Nanobody mutations against an HTH iclR-type domain protein

Target, a bacterial HTH iclR-type domain-containing protein: MSQNSDAELTPSSPRFTPVQGQYLAFIYAYTQVLGRPPAEADLQRYFHVTPPSVHQMVLTLERLGLLSRQPGVARSIRLLAPPEALPLLRSPDHQPVKSSVQRY

Starting nanobody: QVQLVESGGGLVQAGASLRLSCAASGSISSIVLSANGWYRQAPGKQRELVAAILSFNDETNYADSVKGRFTISRDRAKNMVYLQMNSLKPEDTAVYYCNFGYYYENRYEKSWGQGTQVTVSS

The two are predicted to dock like this:
């Protein structure tokens, strides 16, 4: 009878949406791979979203206590969520190499 | 699977140049995020990053001790990564390791080369 996975318990619900989780996972992966946090432009390119959309997401994650940053300071994002709580990073669905089926 | 093979190490005099090469072999499948790096480890010291280049946007990152002297570059067609090392100093003596960090099948993985010795005599 454990299949509902404690759905009625507030702490058992995800602390962030799936999209928010992907942003956190990317920030973590990018930092691990390059040794410094991403800039917002790196998020724009990875998620194929506009600069205002990325900025609003970063502000939302900060407000939720999932990251901190220094306003006006590039690459100052620091994750506050523990790495083990992050989802695995997914590739973008819009891989450019072989998605062009309109072409003959 | 990705395998890395370094070459180009050796014994040189201070002030000389060396170019390290790292050949990647194996299949490159769907990769979410990746970077190549060069690390070094001198006897009795911790392994340290020397230089890295991000596949996503070709950004580079250098250790302060090598800025202006070392240059990381890549040849995507040949799957090669290079470290040009100019104005070598005795303190650059170390084993240099090529590194490739990447996400594959939703997992973060790292591959390392075997290392190549660089010795700089005074």
């Amino acid at each position: 009878m454990s299949q509902n996975s404690d759905a009625e318990l507030t702490p058992s619900s995800p602390r962030f949406t799936p999209v928010q989780g992907q942003y956190l996972a990317f920030i973590y992966a990018y930092t691990q791979v390059l040794g410094r946090p991403p800039a917002e432009a790196d998020l724009q390119r990875y998620f194929h979203v506009t600069p205002p959309s990325v900025h609003q997401m970063v502000l939302t994650l900060e407000r939720l206590g999932l990251l901190s940053r220094q306003p006006g300071v590039a690459r100052s994002i620091r994750l506050l969520a523990p790495p083990e709580a992050l989802p695995l990073l997914r590739s973008p669905d819009h891989q450019p190499v072989k998605s062009s089926v309109q072409r003959y | 699977q990705v395998q890395l093979v370094e070459s180009g190490g050796g014994l040189v005099q201070a002030g000389a140049s060396l170019r390290l090469s790292c050949a990647a072999s194996g299949s490159i499948s769907s990769i979410v995020l990746s970077a190549n790096g060069w690390y070094r480890q001198a006897p009795g010291k911790q392994r340290e990053l020397v230089a890295a280049i991000l596949s996503f946007n070709d950004e580079t990152n250098y250790a302060d001790s090598v800025k202006g002297r070392f240059t990381i570059s890549r040849d995507r067609a040949k799957n090669m990564v290079y470290l040009q090392m100019n104005s070598l100093k005795p303190e650059d003596t170390a084993v240099y390791y090529c590194n490739f960090g990447y996400y594959y099948e939703n997992r973060y993985e790292k591959s390392w080369g075997q290392g190549t010795q660089v010795t700089v005599s005074s």

The site on the target comprised the helical residues Phe26, Tyr28, Ala29, Tyr30, Gln32, Val33, Leu34, Asp42, Arg45 and Tyr46, together with loop residues Gly35, Arg36, Arg75 and Leu86 through Ser91. Numbering runs sequentially along each chain rather than by an antibody scheme, and every mutation is in the nanobody. All structures and binding outcomes here were computed, not measured.

1. F56R + Y108G was predicted to bind far worse than the starting design. Phe56 in CDR2 had rested against target Arg45 and Tyr46, and Tyr108 in CDR3 against target Gln32 and Val33. The candidate could not be placed with confidence. A positive charge beside Arg45 or the loss of the side chain at 108 could each have contributed.

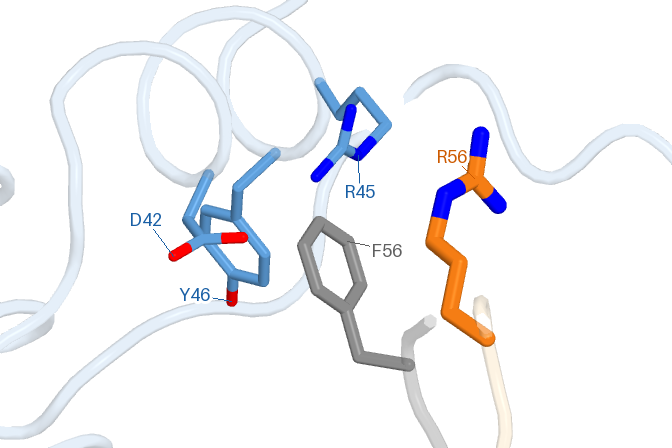
F56R laid onto the earlier design's pose near target Asp42, Arg45 and Tyr46, with the old side chain gray, the new one orange and target residues blue. Only one of the repeated predictions is pictured each time, with dashes for its possible hydrogen bonds; the text follows the consensus of the predictions, so the two can differ.

2. Y108D alone gave lower predicted affinity, again without a reliable pose. A short, charged aspartate was probably a poor substitute for the ring that had covered target Gln32 and Val33. The starting design remained the running best.

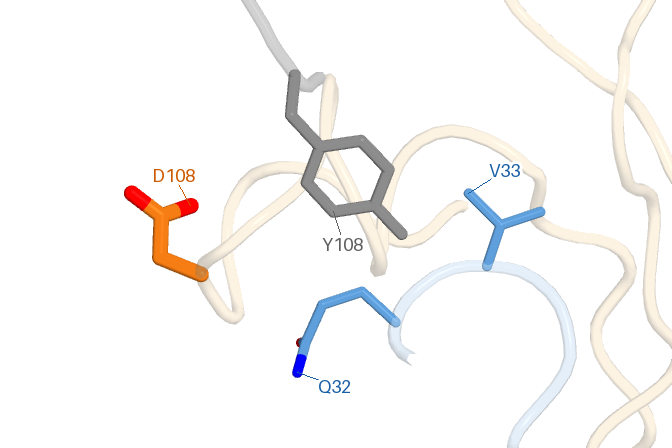
Y108D laid onto the earlier design's pose, beside target Gln32 and Val33.

3. S30G + E59V raised predicted affinity greatly and became the running best. CDR1 position 30 made no steady contact before or after. Glu59 in CDR2 had hydrogen-bonded to target Tyr30 and formed salt bridges with Arg36 and Arg75, but it also lay near the like-charged Asp42. Valine only grazed these residues and Leu34, while nanobody Tyr103 lost contact with target Leu89. Relief from repulsion and from burying a charge may have outweighed the lost bonds, although the glycine's share was unknown.

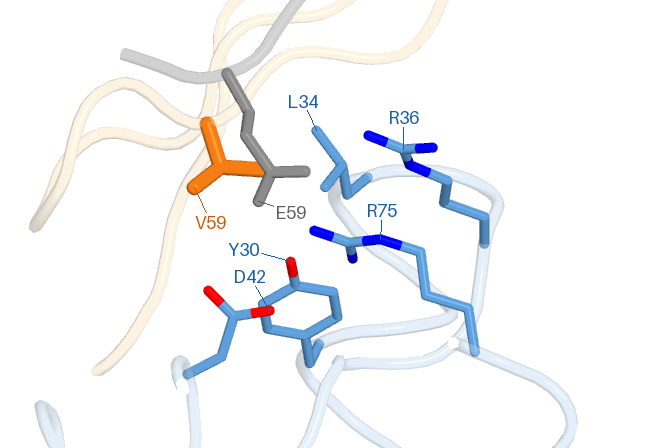
E59V among target Tyr30, Leu34, Arg36, Asp42 and Arg75.

4. L54I lowered predicted affinity sharply. Leu54 in CDR2 had packed against target Tyr30 and Leu34, which isoleucine hardly reached. Hydrogen bonds from the nanobody's Thr60 backbone to target Arg36 and from Asn61 to the target Leu34 backbone also disappeared, and nanobody Ala35 slid from target Val33 to Leu34. Branching closer to the backbone apparently unsettled the fit of the whole loop.

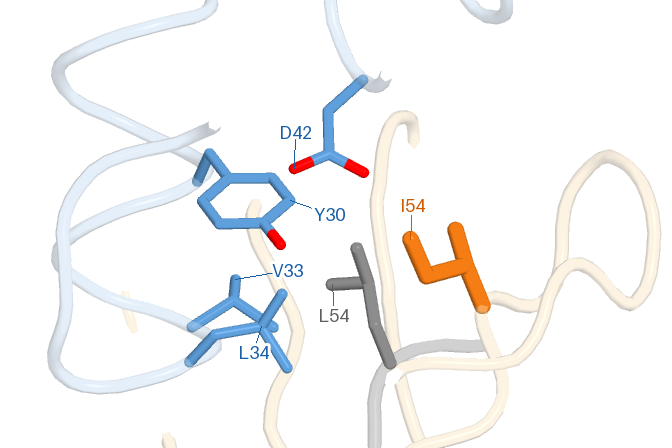
L54I beside target Tyr30, Val33, Leu34 and Asp42.

5. L33W + Y108Q left predicted affinity about the same and was not kept. In CDR1, Leu33 had contacted target Phe26, Ala29, Tyr30 and Val33; tryptophan exchanged Phe26 for Tyr46. Gln108 lacked the tyrosine's hydrogen bond to the target Gln32 backbone but packed more broadly, reaching Tyr28 and Ala29. The pose shifted, bringing framework Tyr39 and Leu49 to target Leu34 and Arg36 while the bond from nanobody Thr60 broke. Gains and losses seemed to cancel.

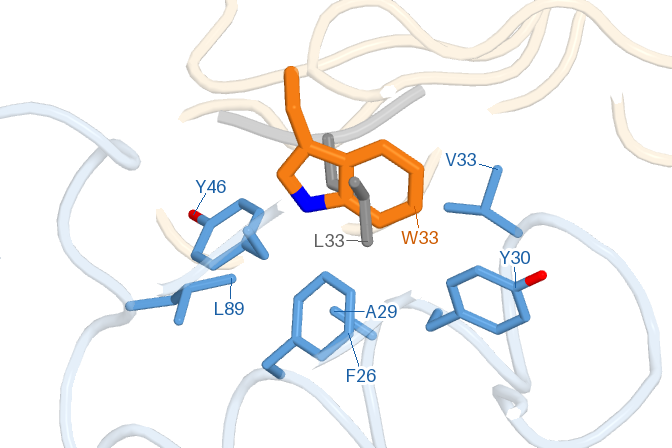
L33W with target Phe26, Ala29, Tyr30, Val33, Tyr46 and Leu89.

6. With Y103W, predicted affinity was higher, and this candidate became the running best. The CDR3 tyrosine had touched target Tyr28 and Ala29. Tryptophan kept both and extended to Gln32 and Leu89, so its larger ring plausibly helped by spanning helix and loop. Nanobody Asn61 and Asn106 gained hydrogen bonds to the target backbone at Gly35 and Leu89, respectively, although Tyr108 lost its backbone bond and Leu33 drew away from target Val33.

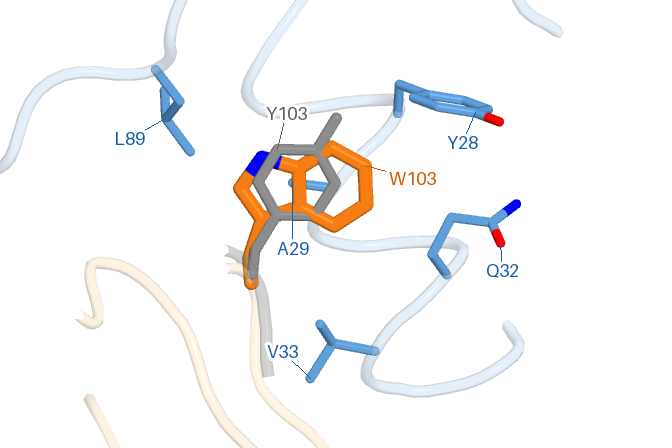
Y103W with target Tyr28, Ala29, Gln32, Val33 and Leu89.

7. V59R + N106I was predicted to bind much worse, and no dependable pose emerged. Val59 had sat lightly near target Tyr30, Leu34, Asp42 and Arg75, where a long, positive side chain might be crowded or repelled by Arg75. Asn106 in CDR3 had hydrogen-bonded to the target backbone at Leu86, Pro87 and Leu89, which an isoleucine side chain cannot do. Either mutation could have been responsible.

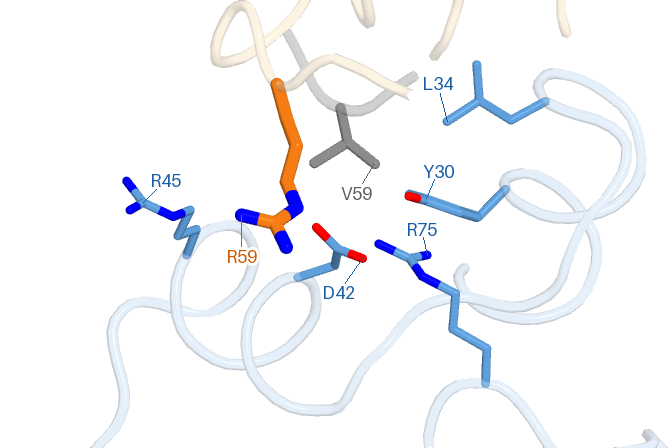
V59R near target Tyr30, Leu34, Asp42, Arg45 and Arg75.

8. E105R made no real difference to predicted affinity and was set aside. Both glutamate and arginine merely brushed target Leu88, suggesting that this CDR3 position was too peripheral for its charge to matter.

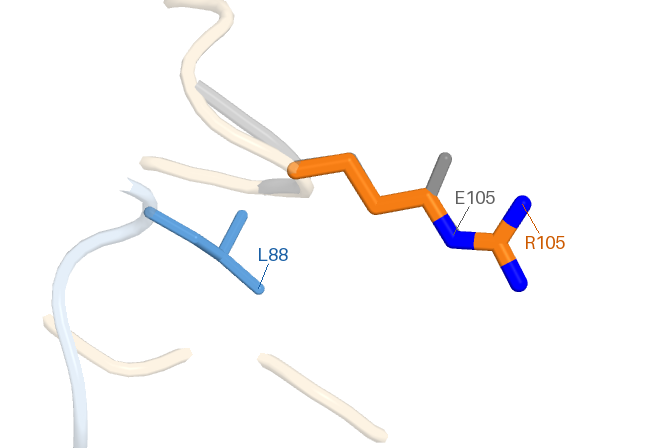
E105R next to target Leu88.

9. Predicted affinity fell steeply with N61Q + N106F. Asn61 in CDR2 had hydrogen-bonded to the target backbone at Leu34 and Gly35; the longer glutamine bonded to Arg36 instead and stopped packing against Leu34. Phe106 still lay against target Leu88 but made none of the asparagine's backbone bonds. Both positions thus lost their hold on the target's main chain, a likely cause that could not be apportioned between them.

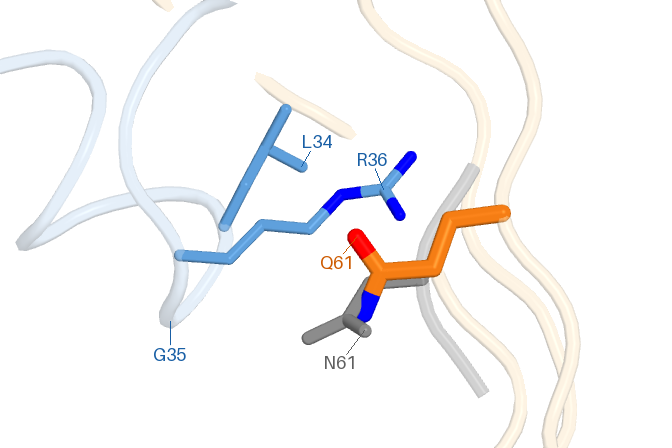
N61Q beside target Leu34, Gly35 and Arg36.

10. V32N + N61T was predicted to bind worse. Val32 in CDR1 had packed against target Leu89 and Ser91, whereas the polar asparagine kept only Leu89. Thr61 preserved the packing on target Leu34 and Arg36 but not the backbone hydrogen bonds. As with glutamine, this hinted that the length and amide of Asn61 both mattered, though the mutation at 32 may have added to the loss.

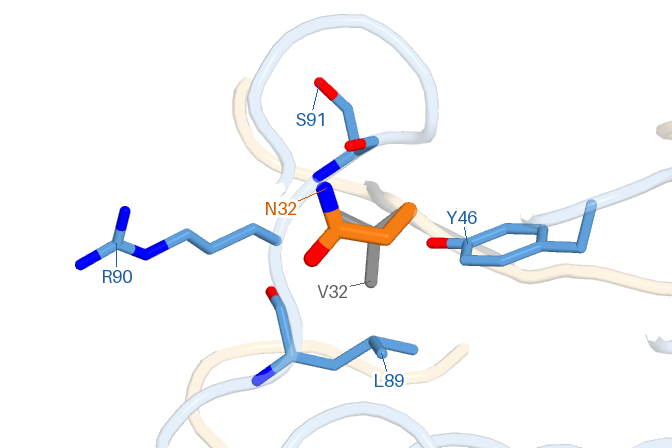
V32N with target Tyr46, Leu89, Arg90 and Ser91.

11. A35L + N106D had far lower predicted affinity and an uncertain pose. Ala35 in CDR1 had sat against target Val33, perhaps with no room for leucine. Aspartate resembles Asn106 in shape but cannot donate hydrogen bonds to backbone carbonyls, so it may have been unable to hold the target's Leu86 to Leu89 stretch. The two effects were not separated.

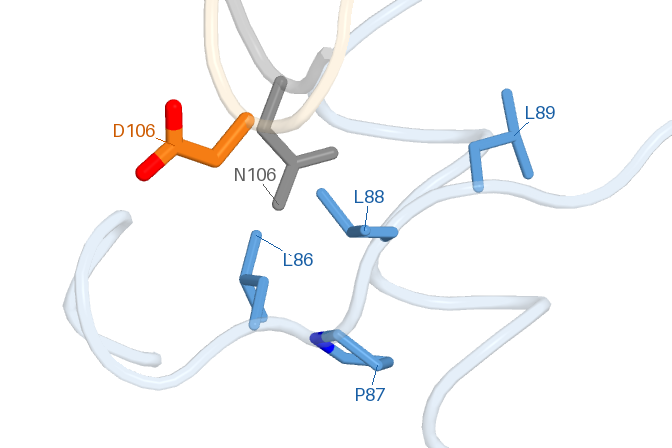
N106D beside target Leu86, Pro87, Leu88 and Leu89.

12. G101A + Y108L + K110H, all in CDR3, was predicted to bind better and took over as the running best. Leu108 packed on target Gln32 and Val33 as tyrosine had, so an aromatic ring appeared unnecessary there. Position 101 still only skimmed target Val33, position 110 still had no steady contact, and nanobody Ala35 lost its packing on Val33. The contacts did not explain the gain or single out a mutation.

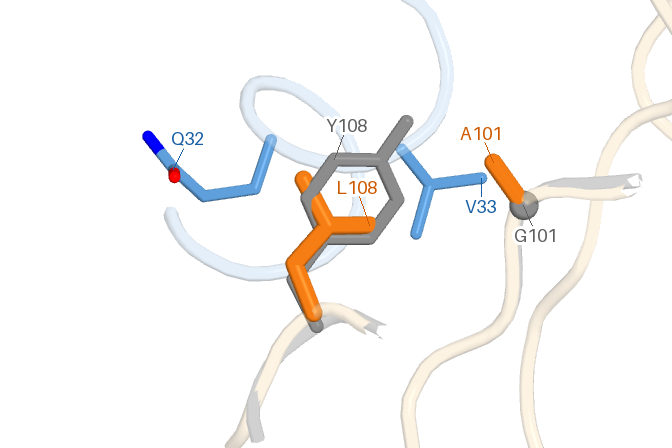
Y108L and G101A near target Gln32 and Val33.

13. For S34P + I53L + N57R, predicted affinity was lower. Asn57 in CDR2 had hydrogen-bonded to target Asp42 and packed on Arg45. Arginine made a salt bridge with Asp42 and added packing on Ala41, but also approached the like-charged Arg75. Pro34 lost the serine's faint contact with target Val33, and position 53 stayed marginal to target Leu34. Repulsion or a CDR1 backbone constrained by proline may have outweighed the new ion pair.

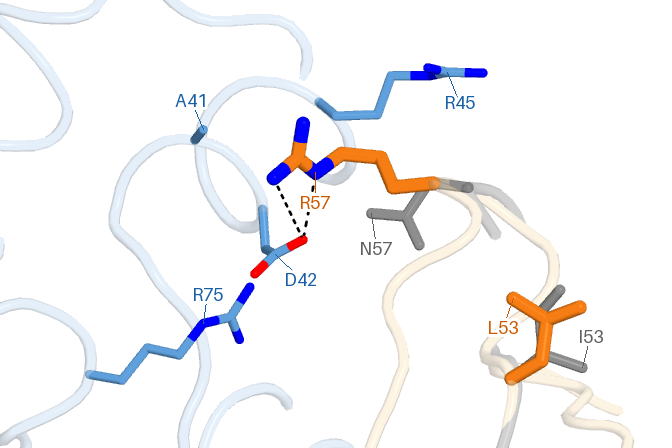
N57R and I53L, with target Ala41, Asp42, Arg45 and Arg75.

14. L33F was predicted to bind worse. Phenylalanine retained the leucine's contacts with target Phe26, Ala29 and Tyr30 and added Val33, so the contacts offered no clear explanation. Since tryptophan had brought no net gain in candidate 5, extra bulk here seemed unrewarded.

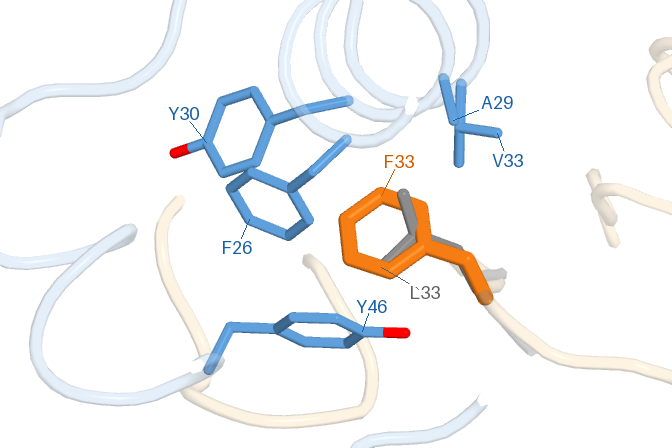
L33F among target Phe26, Ala29, Tyr30, Val33 and Tyr46.

15. F56E + N57D + E105R left predicted affinity essentially unchanged and was not carried forward. Glu56 gave up all the phenylalanine's packing on target Phe26, Tyr30, Arg45 and Tyr46. Asp57 traded the hydrogen bond to target Asp42 for a salt bridge with Arg45, at the price of lying near Asp42's like charge. Arg105 stayed at the fringe of target Leu88, and nanobody Ala35 regained target Val33. The new interactions may have compensated for the missing ring.

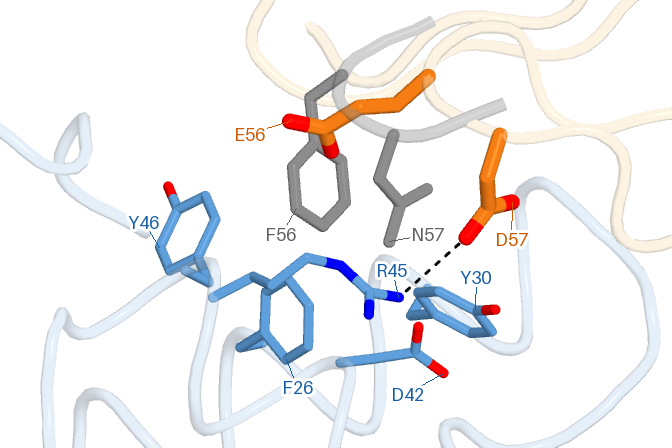
F56E and N57D with target Phe26, Tyr30, Asp42, Arg45 and Tyr46.

16. E105R, applied alone to the newer running best, again gave about the same predicted affinity and was not kept. Either side chain made only glancing contact with target Leu88, consistent with candidate 8.

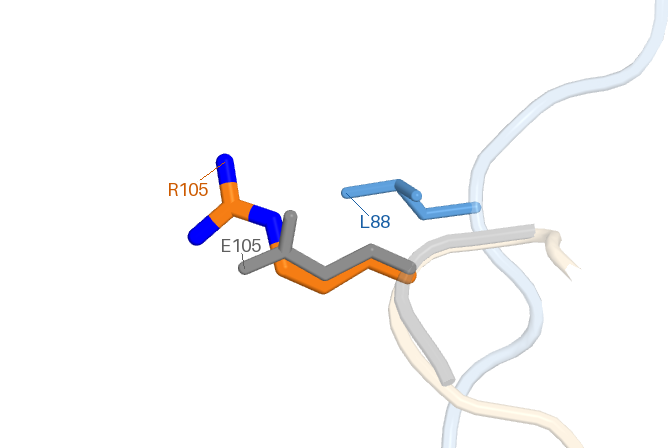
E105R alongside target Leu88.

Candidate 12 was the best overall, carrying S30G + E59V + G101A + Y103W + Y108L + K110H. It was predicted to bind far better than the starting design, with a confidently modelled interface.

Final nanobody: QVQLVESGGGLVQAGASLRLSCAASGSISGIVLSANGWYRQAPGKQRELVAAILSFNDVTNYADSVKGRFTISRDRAKNMVYLQMNSLKPEDTAVYYCNFAYWYENRLEHSWGQGTQVTVSS

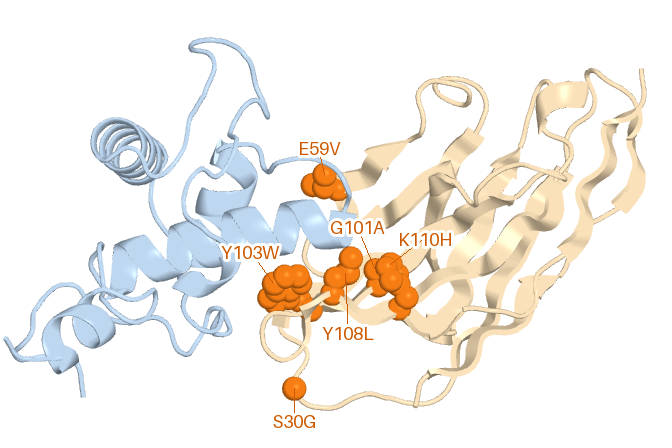
The final complex, with the target pale blue, the nanobody pale orange and side chains that differ from the start as orange spheres.

The predictions favored a binder that covered the target's Phe26 to Leu34 helix with well-fitted hydrophobic side chains. The clearest preferences were leucine at 54 against target Tyr30 and Leu34, and tryptophan at 103 between that helix and target Leu89. Leucine at 33 and valine at 32 added packing, and position 108 suited an uncharged side chain, such as leucine, over target Gln32 and Val33. Asparagines at 61 and 106 bonded to the target backbone around Leu34 and from Leu86 to Leu89; every candidate replacing either was predicted to bind worse, although each carried another mutation.

Near the target's mixed charges at Arg36, Asp42, Arg45 and Arg75, the favored design used a small, neutral valine at 59 and retained Phe56 and Asn57, though an acidic pair at 56 and 57 was tolerated. Charge at 105 mattered little. The predictions argued against isoleucine at 54, phenylalanine at 33 and aspartate at 108 and, less conclusively, against arginine at 56, 57 or 59 and added bulk at 35.